# Editing a nanobody against L-dopachrome isomerase

Target, L-dopachrome isomerase from Eubacteriales: MPFIHVRTSGKISAEQKQELKADFGKQIGLLPGKTEQWLMIQFEEGCGLYFQGNEDPCALLDISVYGGAGSEAYENLTRALSGDIEKVLGIPGNRIYVKYAETEYWGWNKENF

Starting nanobody, numbered sequentially rather than by an antibody scheme: QVQLVESGGGLVQAGGSLRLSCAASGSSFRIPTMGWYRQAPGKQRELVAVIPGKKFTDYADSVEGRSTISSDNAKNTVYLQLSSLKPEDTAVYYCNANVLDLSRSRRFYDYWGQGTQVTVSS

Predicted starting complex, target first:
């Protein structure tokens, strides 16, 4: 019941998607109570994104979480995921946003958690 | 605020069993997720079991088939039944809860217990 939505202006190869999926799966446990078993990832490439008034490569990681986490856990995950994007996609860390949305209700298999 | 109180740790022979409990107490809260973690000396803390929504279970590979997580939702208590214990299960076991404050803030907070020692002798 975490969802990571990657939005970027560039393209993401199939190999890059596999590498990011594996990295995100290892790191989602930085949020207590979250595991790869419940992780959904979406890659949205070729987006018309502007940051600081220009279209230089950038990304937004839009992360939804059932329940929540502490600020330290979020900082650790932000650091880890930003590092993965920089490593795999070559996007500089200062052009990467990470945003969290917490929710009280999350459904799976026809029922809520 | 919310307090987590762990119990049930101790010394046990290899092949034995223990039941750990974690009771959450306080007022005006909900608990989306509770779970158990453990940390052996010189190692990083690792997931043991988690029960999101107090009904869906997930286990670390190292304890699958040898552990059962369950909850008593009326008491805001989760249990971890450990069986066929091995010396490598020796660790401090920590309860974790993600808590929604229903009073004023309506924010989520992450709580950890102080831990309970489990020691498995050969």
């Amino acid at each position: 019941m975490p969802f990571i939505h990657v939005r970027t202006s560039g393209k993401i190869s199939a190999e890059q998607k596999q590498e990011l999926k594996a990295d995100f799966g290892k790191q989602i446990g930085l949020l207590p109570g979250k595991t790869e078993q419940w992780l959904m990832i979406q890659f949205e490439e070729g987006c018309g994104l502007y940051f600081q008034g220009n279209e230089d490569p950038c990304a937004l990681l839009d992360i939804s979480v059932y329940g929540g986490a502490g600020s330290e856990a979020y900082e650790n995950l932000t650091r880890a995921l930003s590092g993965d994007i920089e490593k795999v996609l070559g996007i500089p860390g200062n052009r990467i946003y990470v945003k969290y949305a917490e929710t009280e209700y999350w459904g799976w298999n026809k029922e809520n958690f | 605020q919310v307090q987590l109180v762990e119990s049930g740790g101790g010394l046990v022979q290899a092949g034995g069993s223990l039941r750990l409990s974690c009771a959450a107490s306080g007022s005006s809260f909900r608990i989306p997720t509770m779970g158990w973690y453990r940390q052996a000396p010189g190692k990083q803390r690792e997931l043991v079991a988690v029960i999101p929504g107090k009904k869906f279970t997930d286990y670390a590979d190292s304890v699958e088939g040898r552990s059962t997580i369950s909850s008593d939702n009326a008491k805001n208590t989760v249990y971890l039944q450990l069986s066929s214990l091995k010396p490598e299960d020796t660790a401090v076991y920590y309860c974790n809860a993600n808590v929604l404050d229903l009073s004023r803030s309506r924010r989520f907070y992450d709580y950890w217990g102080q831990g309970t020692q489990v020691t498995v002798s050969s």

All structures and binding changes described here are computational predictions, not experimental observations.

## CDR3 beside the target's loops

Binder Asp110 rests against target Pro32. What does Asp110→Tyr do?

The variant is predicted to bind more weakly than its parent, the starting design, and is set aside. Tyr110 keeps the contact with target Pro32 and adds Ala69, while binder Arg30 gains a hydrogen bond to the backbone of target Glu104. These gains do not explain the result, though the ring may be too bulky here.

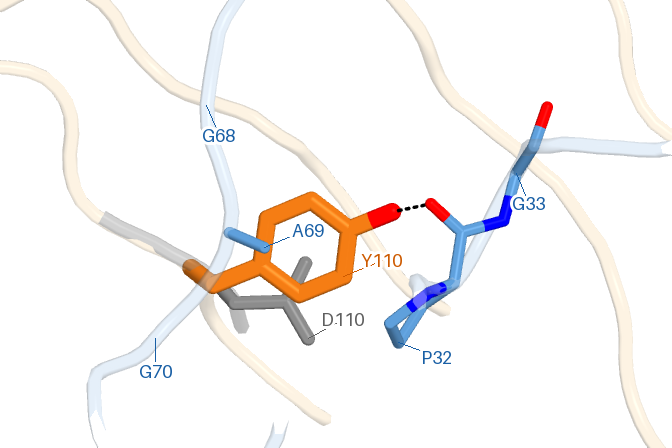
Asp110→Tyr, with the old side chain in gray, the new one in orange, and target Pro32, Gly33, Gly68, Ala69 and Gly70 in blue. Throughout, dashed lines are the polar contacts of just the one model drawn; the discussion ignores those that don't recur across predictions.

Binder Asn98 lies against target Gly67 and Gly68 and hydrogen-bonds to the Gly68 backbone. How does Asn98→Phe fare?

It is predicted to bind far more weakly, so the parent stays. The variant cannot be placed reliably on the target. Glycines leave their backbone exposed, which probably suits a small amide better than a large ring unable to make that hydrogen bond.

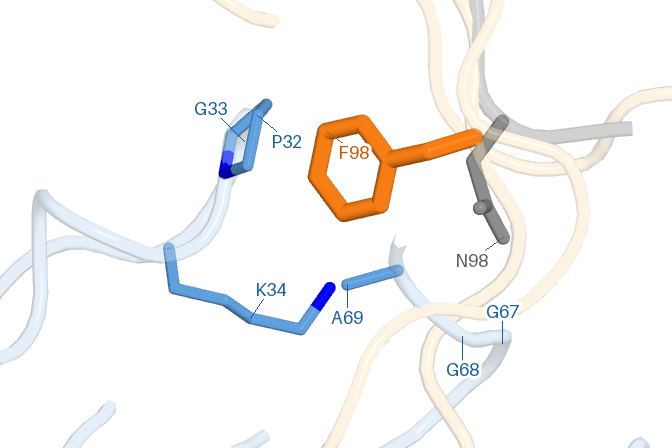
Asn98→Phe, laid onto the parent's pose, near target Pro32, Gly67 and Gly68.

## CDR1, CDR2 and the target's aromatic residues

Binder Phe56 sits against target Trp38, Trp108, Glu111 and Phe113. What follows from adding a hydroxyl with Phe56→Tyr?

The variant is predicted to bind about as tightly as the parent, which is retained. Tyr56 keeps all three aromatic neighbours and hydrogen-bonds to target Glu111. That bond may only repay the cost of taking both groups away from water.

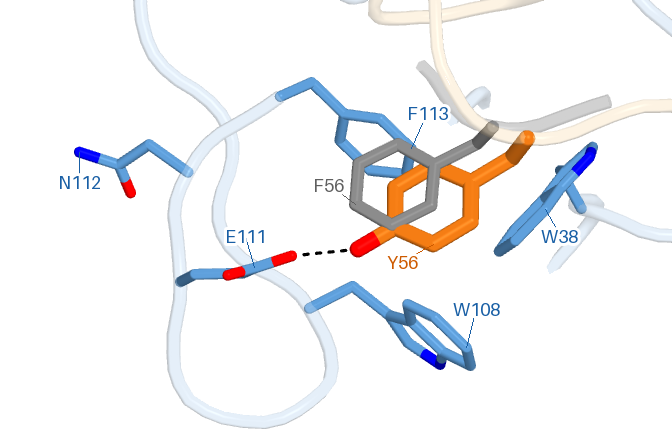
Phe56→Tyr among target Trp38, Trp108, Glu111 and Phe113.

Binder Pro32 contacts target Tyr66 and Gly67, binder Thr33 grazes target Met1, Gly33, Lys34 and Tyr66, and binder Pro52 meets target Met1 and Phe113. What is the effect of Pro32→Ile/Thr33→Ser/Pro52→Ile?

This variant is predicted to bind more tightly and becomes the parent. Both isoleucines keep the prolines' partners, Ile52 adds target Tyr66, and Ser33 just brushes target Gly33. Binder Arg30 gains a hydrogen bond to the backbone of target Glu104, while binder Val50 and Asn98 lose contact with target Gly33 and Gly67, respectively. Better nonpolar cover of Tyr66 may help, but no single edit can be credited.

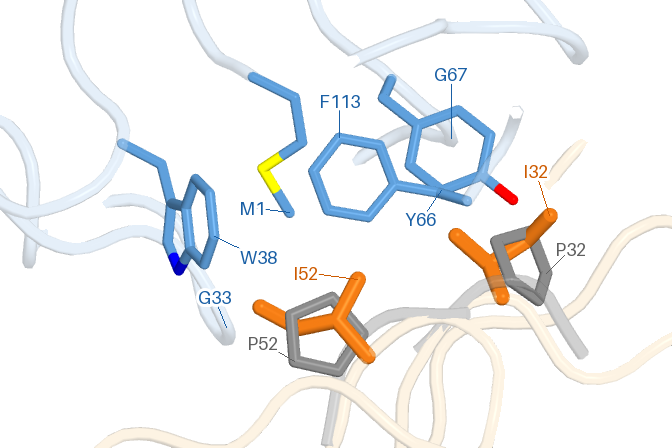
Pro52→Ile and Pro32→Ile beside target Met1, Tyr66, Gly67 and Phe113.

## Across the CDR2 and CDR3 contacts

Binder Phe56 meets the target's Trp38, Trp108, Glu111 and Phe113. Binder Asp58 hydrogen-bonds to target Thr35 and touches Gln37, and binder Phe108 spans target Gly67, Gly68 and Glu102 through Glu104. What happens with Phe56→Gln/Asp58→Leu/Phe108→Ile?

The nanobody is predicted to bind far more weakly, and the edits are dropped. No dependable bound structure emerges. Removing two well-packed rings and a hydrogen-bonding group probably strips away too much, although their shares cannot be separated.

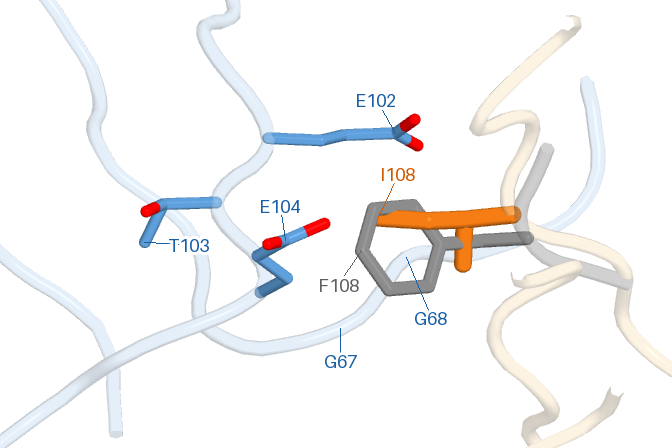
Phe108→Ile with target Gly67, Gly68, Glu102, Thr103 and Glu104.

Binder Asp110 still leans on target Pro32. How does Asp110→Ser compare with the parent?

Predicted to bind more tightly, this variant takes over as parent. Ser110 only skims target Pro32 and Gly70, and binder Asn98 loses its hydrogen bond to the backbone of target Gly68, so contacts do not explain the gain. Plausibly, serine removes a charge that has no partner without adding tyrosine's bulk.

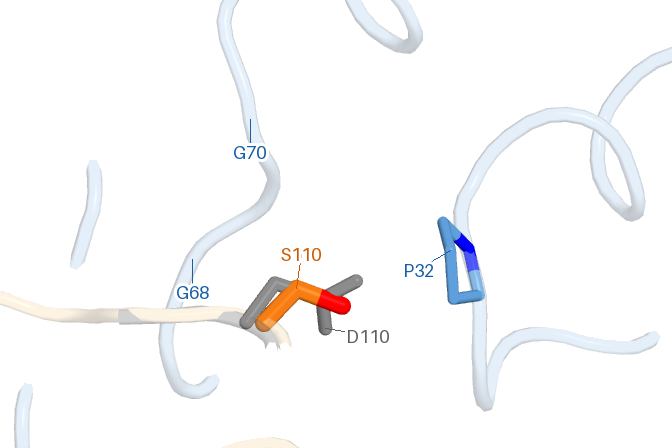
Asp110→Ser near target Pro32, Gly68 and Gly70.

Binder Leu100 lies against target Glu104. What comes of Leu100→Asn?

The variant is predicted to bind more weakly, and leucine stays. Asn100 hydrogen-bonds to target Glu104, and binder Asn98 gains packing and a backbone hydrogen bond with target Pro32. However, binder Arg106 loses its salt bridge to Glu104, and the neutral bonds may be poor compensation for that charge pair.

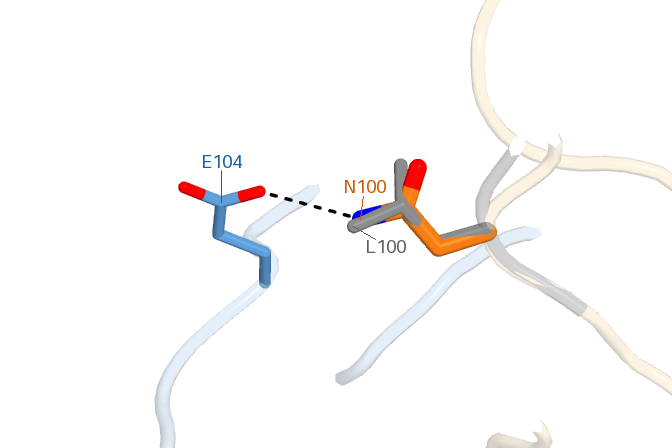
Leu100→Asn beside target Glu104.

Binder Ser33 brushes target Gly33, binder Phe56 contacts target Trp38, Trp108, Glu111 and Phe113, and binder Asp58 engages target Thr35 and Gln37. What does Ser33→Asp/Phe56→Leu/Asp58→Asn do?

The combination is predicted to bind far more weakly and is discarded. Asp33 forms a salt bridge with target Lys34, Leu56 keeps the aromatic partners but loses Glu111, and Asn58 holds Thr35 but loses Gln37. Binder Ile52 also parts from target Phe113. Poorer packing may outweigh the new salt bridge, but any of the edits could be responsible.

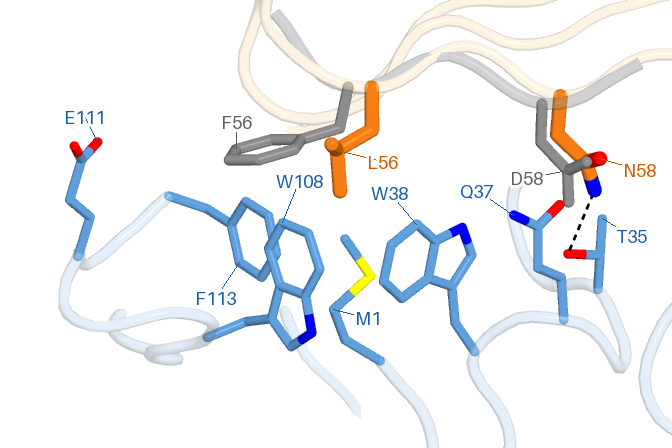
Phe56→Leu and Asp58→Asn with target Thr35, Gln37, Trp38, Trp108 and Phe113.

In the present parent, binder Phe56 still touches target Trp38, Trp108, Glu111 and Phe113. How does Phe56→Tyr behave here?

Predicted binding is essentially unchanged, and phenylalanine is kept. Tyr56 again hydrogen-bonds to target Glu111, and binder Asn98 gains a bond to the backbone of target Pro32. The ring that both residues share seems to matter more than the hydroxyl.

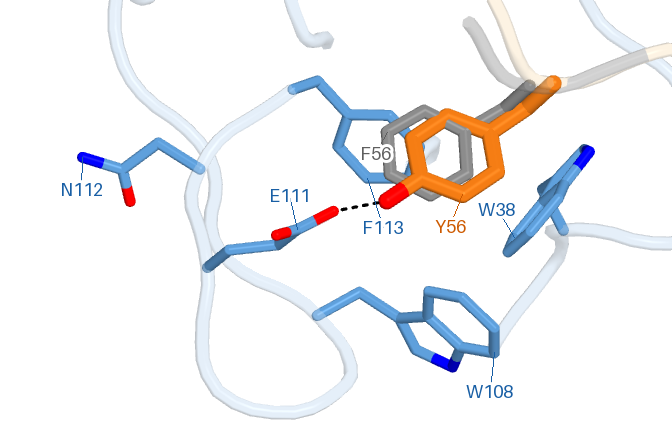
Phe56→Tyr beside target Trp38, Trp108, Glu111, Asn112 and Phe113.

## Around the target's Pro32, Tyr66 and Glu104

Binder Asn96 makes only glancing contact with target Pro32 and Gly33. What results from Asn96→Glu?

This variant is predicted to bind more weakly and is not carried forward. Glu96 settles against target Pro32, and binder Asn98 regains its hydrogen bond to the backbone of target Gly68. Neither explains the loss, but a carboxylate beside a nonpolar ring may shed water without finding a positive partner.

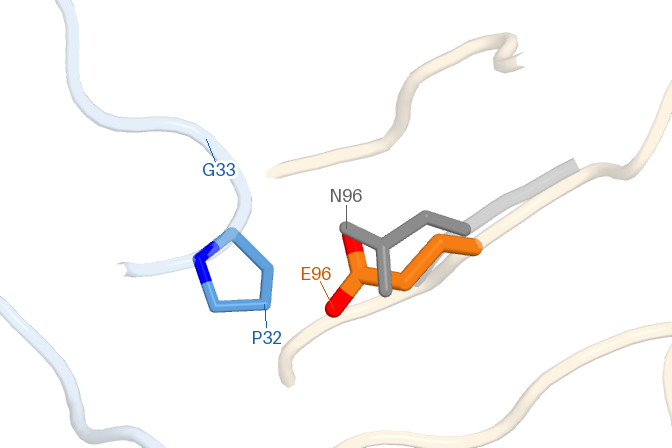
Asn96→Glu next to target Pro32 and Gly33.

Binder Ile32 contacts target Tyr66 and Gly67, and binder Ile52 contacts target Met1, Tyr66 and Phe113. Where does Ile32→Met/Ile52→Pro lead?

The pair yields a new parent, predicted to bind more tightly. Met32 keeps both partners and also reaches target Glu104, whereas the restored Pro52 touches only target Met1. Binder Arg30 trades its backbone hydrogen bond with Glu104 for a salt bridge, binder Val50 returns to target Gly33, and binder Asp58 gains a hydrogen bond to target Trp38. Methionine's flexible reach and proline's rigidity may together seat the loops better, though neither edit is tested alone.

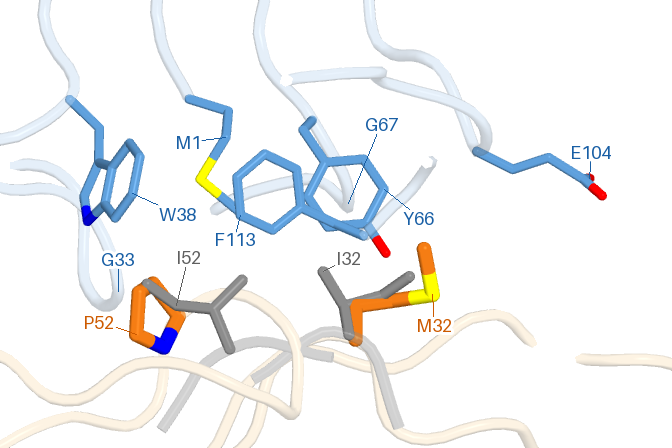
Ile52→Pro and Ile32→Met with target Met1, Tyr66, Gly67, Glu104 and Phe113.

Binder Asp58 now hydrogen-bonds to target Thr35 and Trp38 and touches Gln37, while binder Asn96 and Ser110 rest on target Pro32 and Ala69, respectively. How does Asp58→Gln/Asn96→His/Ser110→Ala fare?

It is predicted to bind far more weakly, leaving the parent in place. Gln58 keeps both bonds and adds one to target Gln37, His96 stays on target Pro32, and Ala110 merely grazes target Gly70. Binder Val50 loses target Gly33, and binder Asn98 loses its bond to the backbone of target Pro32. The larger residues may disturb the fit along this target loop, but the cause is not isolated.

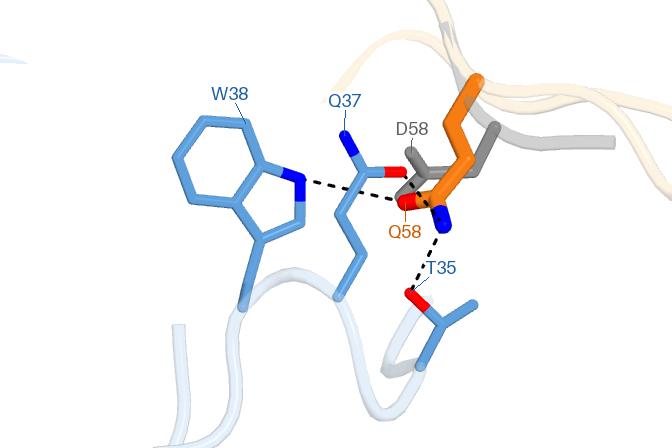
Asp58→Gln beside target Thr35, Gln37 and Trp38.

Binder Phe108 covers target Gly67, Gly68, Glu102, Thr103 and Glu104. What is the effect of Phe108→Asn?

The variant is predicted to bind more weakly, so the ring stays. Asn108 hydrogen-bonds to target Glu102 and the Gly67 backbone but no longer reaches Thr103 or Glu104. Binder Arg30 swaps its salt bridge for hydrogen bonds to target Tyr66 and the Glu104 backbone. Binder Asn98 loses its bond to target Gly68, and binder Ser110 leaves target Ala69. A broad, flat side chain apparently serves this surface better than a small polar one.

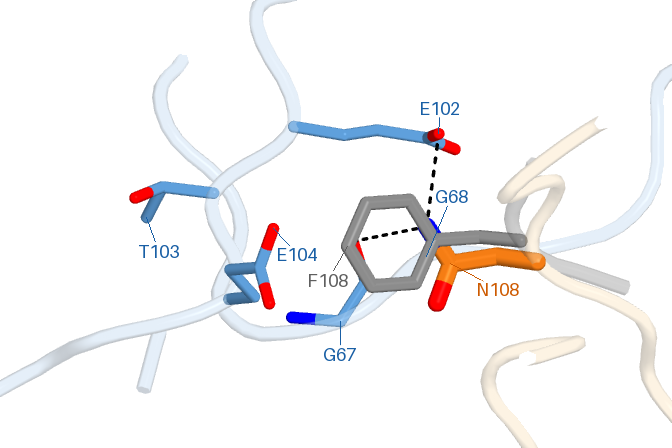
Phe108→Asn against target Gly67, Gly68, Glu102, Thr103 and Glu104.

## The aromatic patch, Glu104 and Ala69 of the target

Binder Phe56 now contacts target Trp38, Trp108 and Phe113, but not Glu111. What does Phe56→Tyr do in this setting?

The variant is predicted to bind about as tightly as the parent and is not adopted. Tyr56 preserves the packing and adds the hydrogen bond to target Glu111. Agreement across three parents suggests that this bond is worth little.

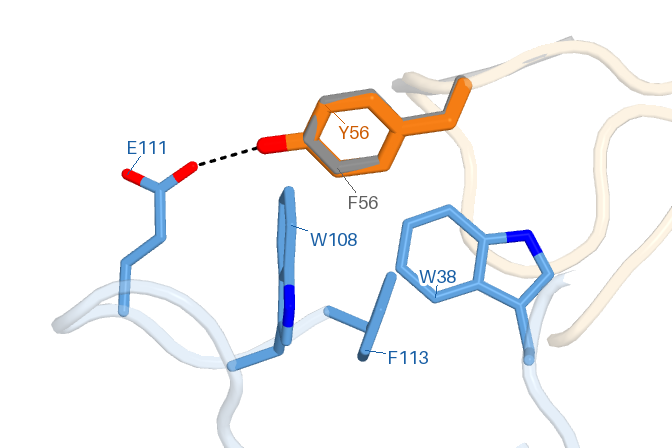
Phe56→Tyr with target Trp38, Trp108, Glu111 and Phe113.

Binder Arg30 forms a salt bridge with target Glu104, and binder Ser110 touches target Ala69. What happens with Arg30→Phe/Ser110→Ala?

Predicted to bind far more weakly, the variant is dropped. Its position on the target is too uncertain to assign contacts. Losing the positive charge beside Glu104 is a plausible cause, but Ser110→Ala also appears in an earlier large loss and may contribute.

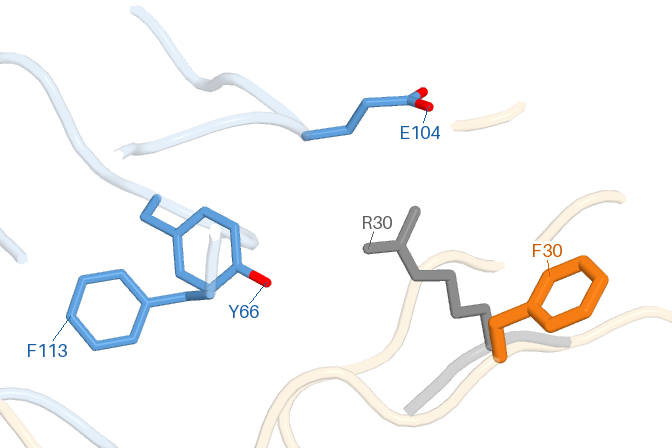
Arg30→Phe, laid onto the parent's pose, near target Tyr66, Glu104 and Phe113.

With binder Ser110 resting on target Ala69, what follows from restoring the starting residue through Ser110→Asp?

The variant is predicted to bind far more weakly, and serine remains. Asp110 lies against target Pro32 instead. Binder Arg30 exchanges its salt bridge with target Glu104 for a backbone hydrogen bond, and binder Asn98 loses its bond to the backbone of target Pro32. This single edit supports the inference that an unpaired negative charge is costly here.

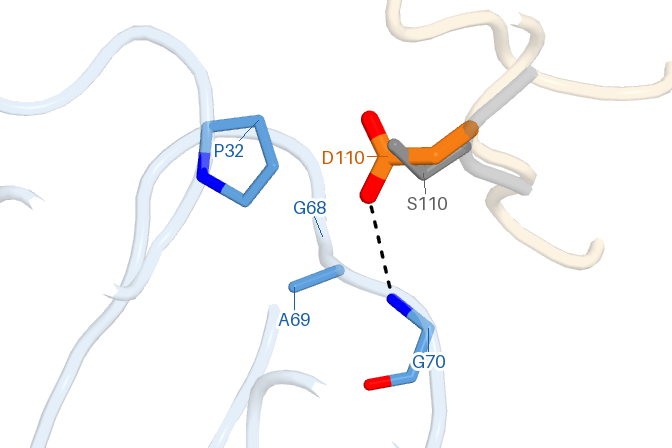
Ser110→Asp near target Pro32, Gly68, Ala69 and Gly70.

## The whole interface

The best design carries Pro32→Met/Thr33→Ser/Asp110→Ser and is predicted to bind far more tightly than the starting nanobody, with a confidently modelled interface.

Its sequence is: QVQLVESGGGLVQAGGSLRLSCAASGSSFRIMSMGWYRQAPGKQRELVAVIPGKKFTDYADSVEGRSTISSDNAKNTVYLQLSSLKPEDTAVYYCNANVLDLSRSRRFYSYWGQGTQVTVSS

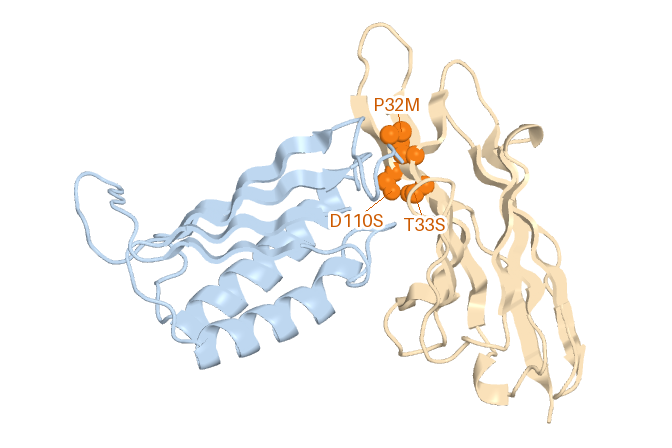
The final complex, with the target in pale blue, the binder in pale orange and the side chains that differ from the start as orange spheres.

What does this target want from a binder?

The predictions favor two aromatic anchors: Phe or Tyr at binder position 56, against target Trp38, Trp108 and Phe113, and Phe at 108, across target Gly67, Gly68 and Glu102 through Glu104. Around target Glu104 they favor the positive charges of binder Arg30 and Arg106, with nonpolar Leu100 alongside. Binder Met32, Ser33, Pro52 and the hydrogen-bonding Asp58 belong to the best combination, though none is tested alone.

Near target Pro32 and the loop from Gly67 to Gly70, the predictions prefer small, neutral, polar side chains: Asn at binder positions 96 and 98, and Ser at 110. They disfavor acids at 96 or 110, large rings at 98 or 110, and trading the packing at 100 or 108 for an amide's hydrogen bonds. On this surface, an added hydrogen bond is by itself a poor guide to tighter predicted binding.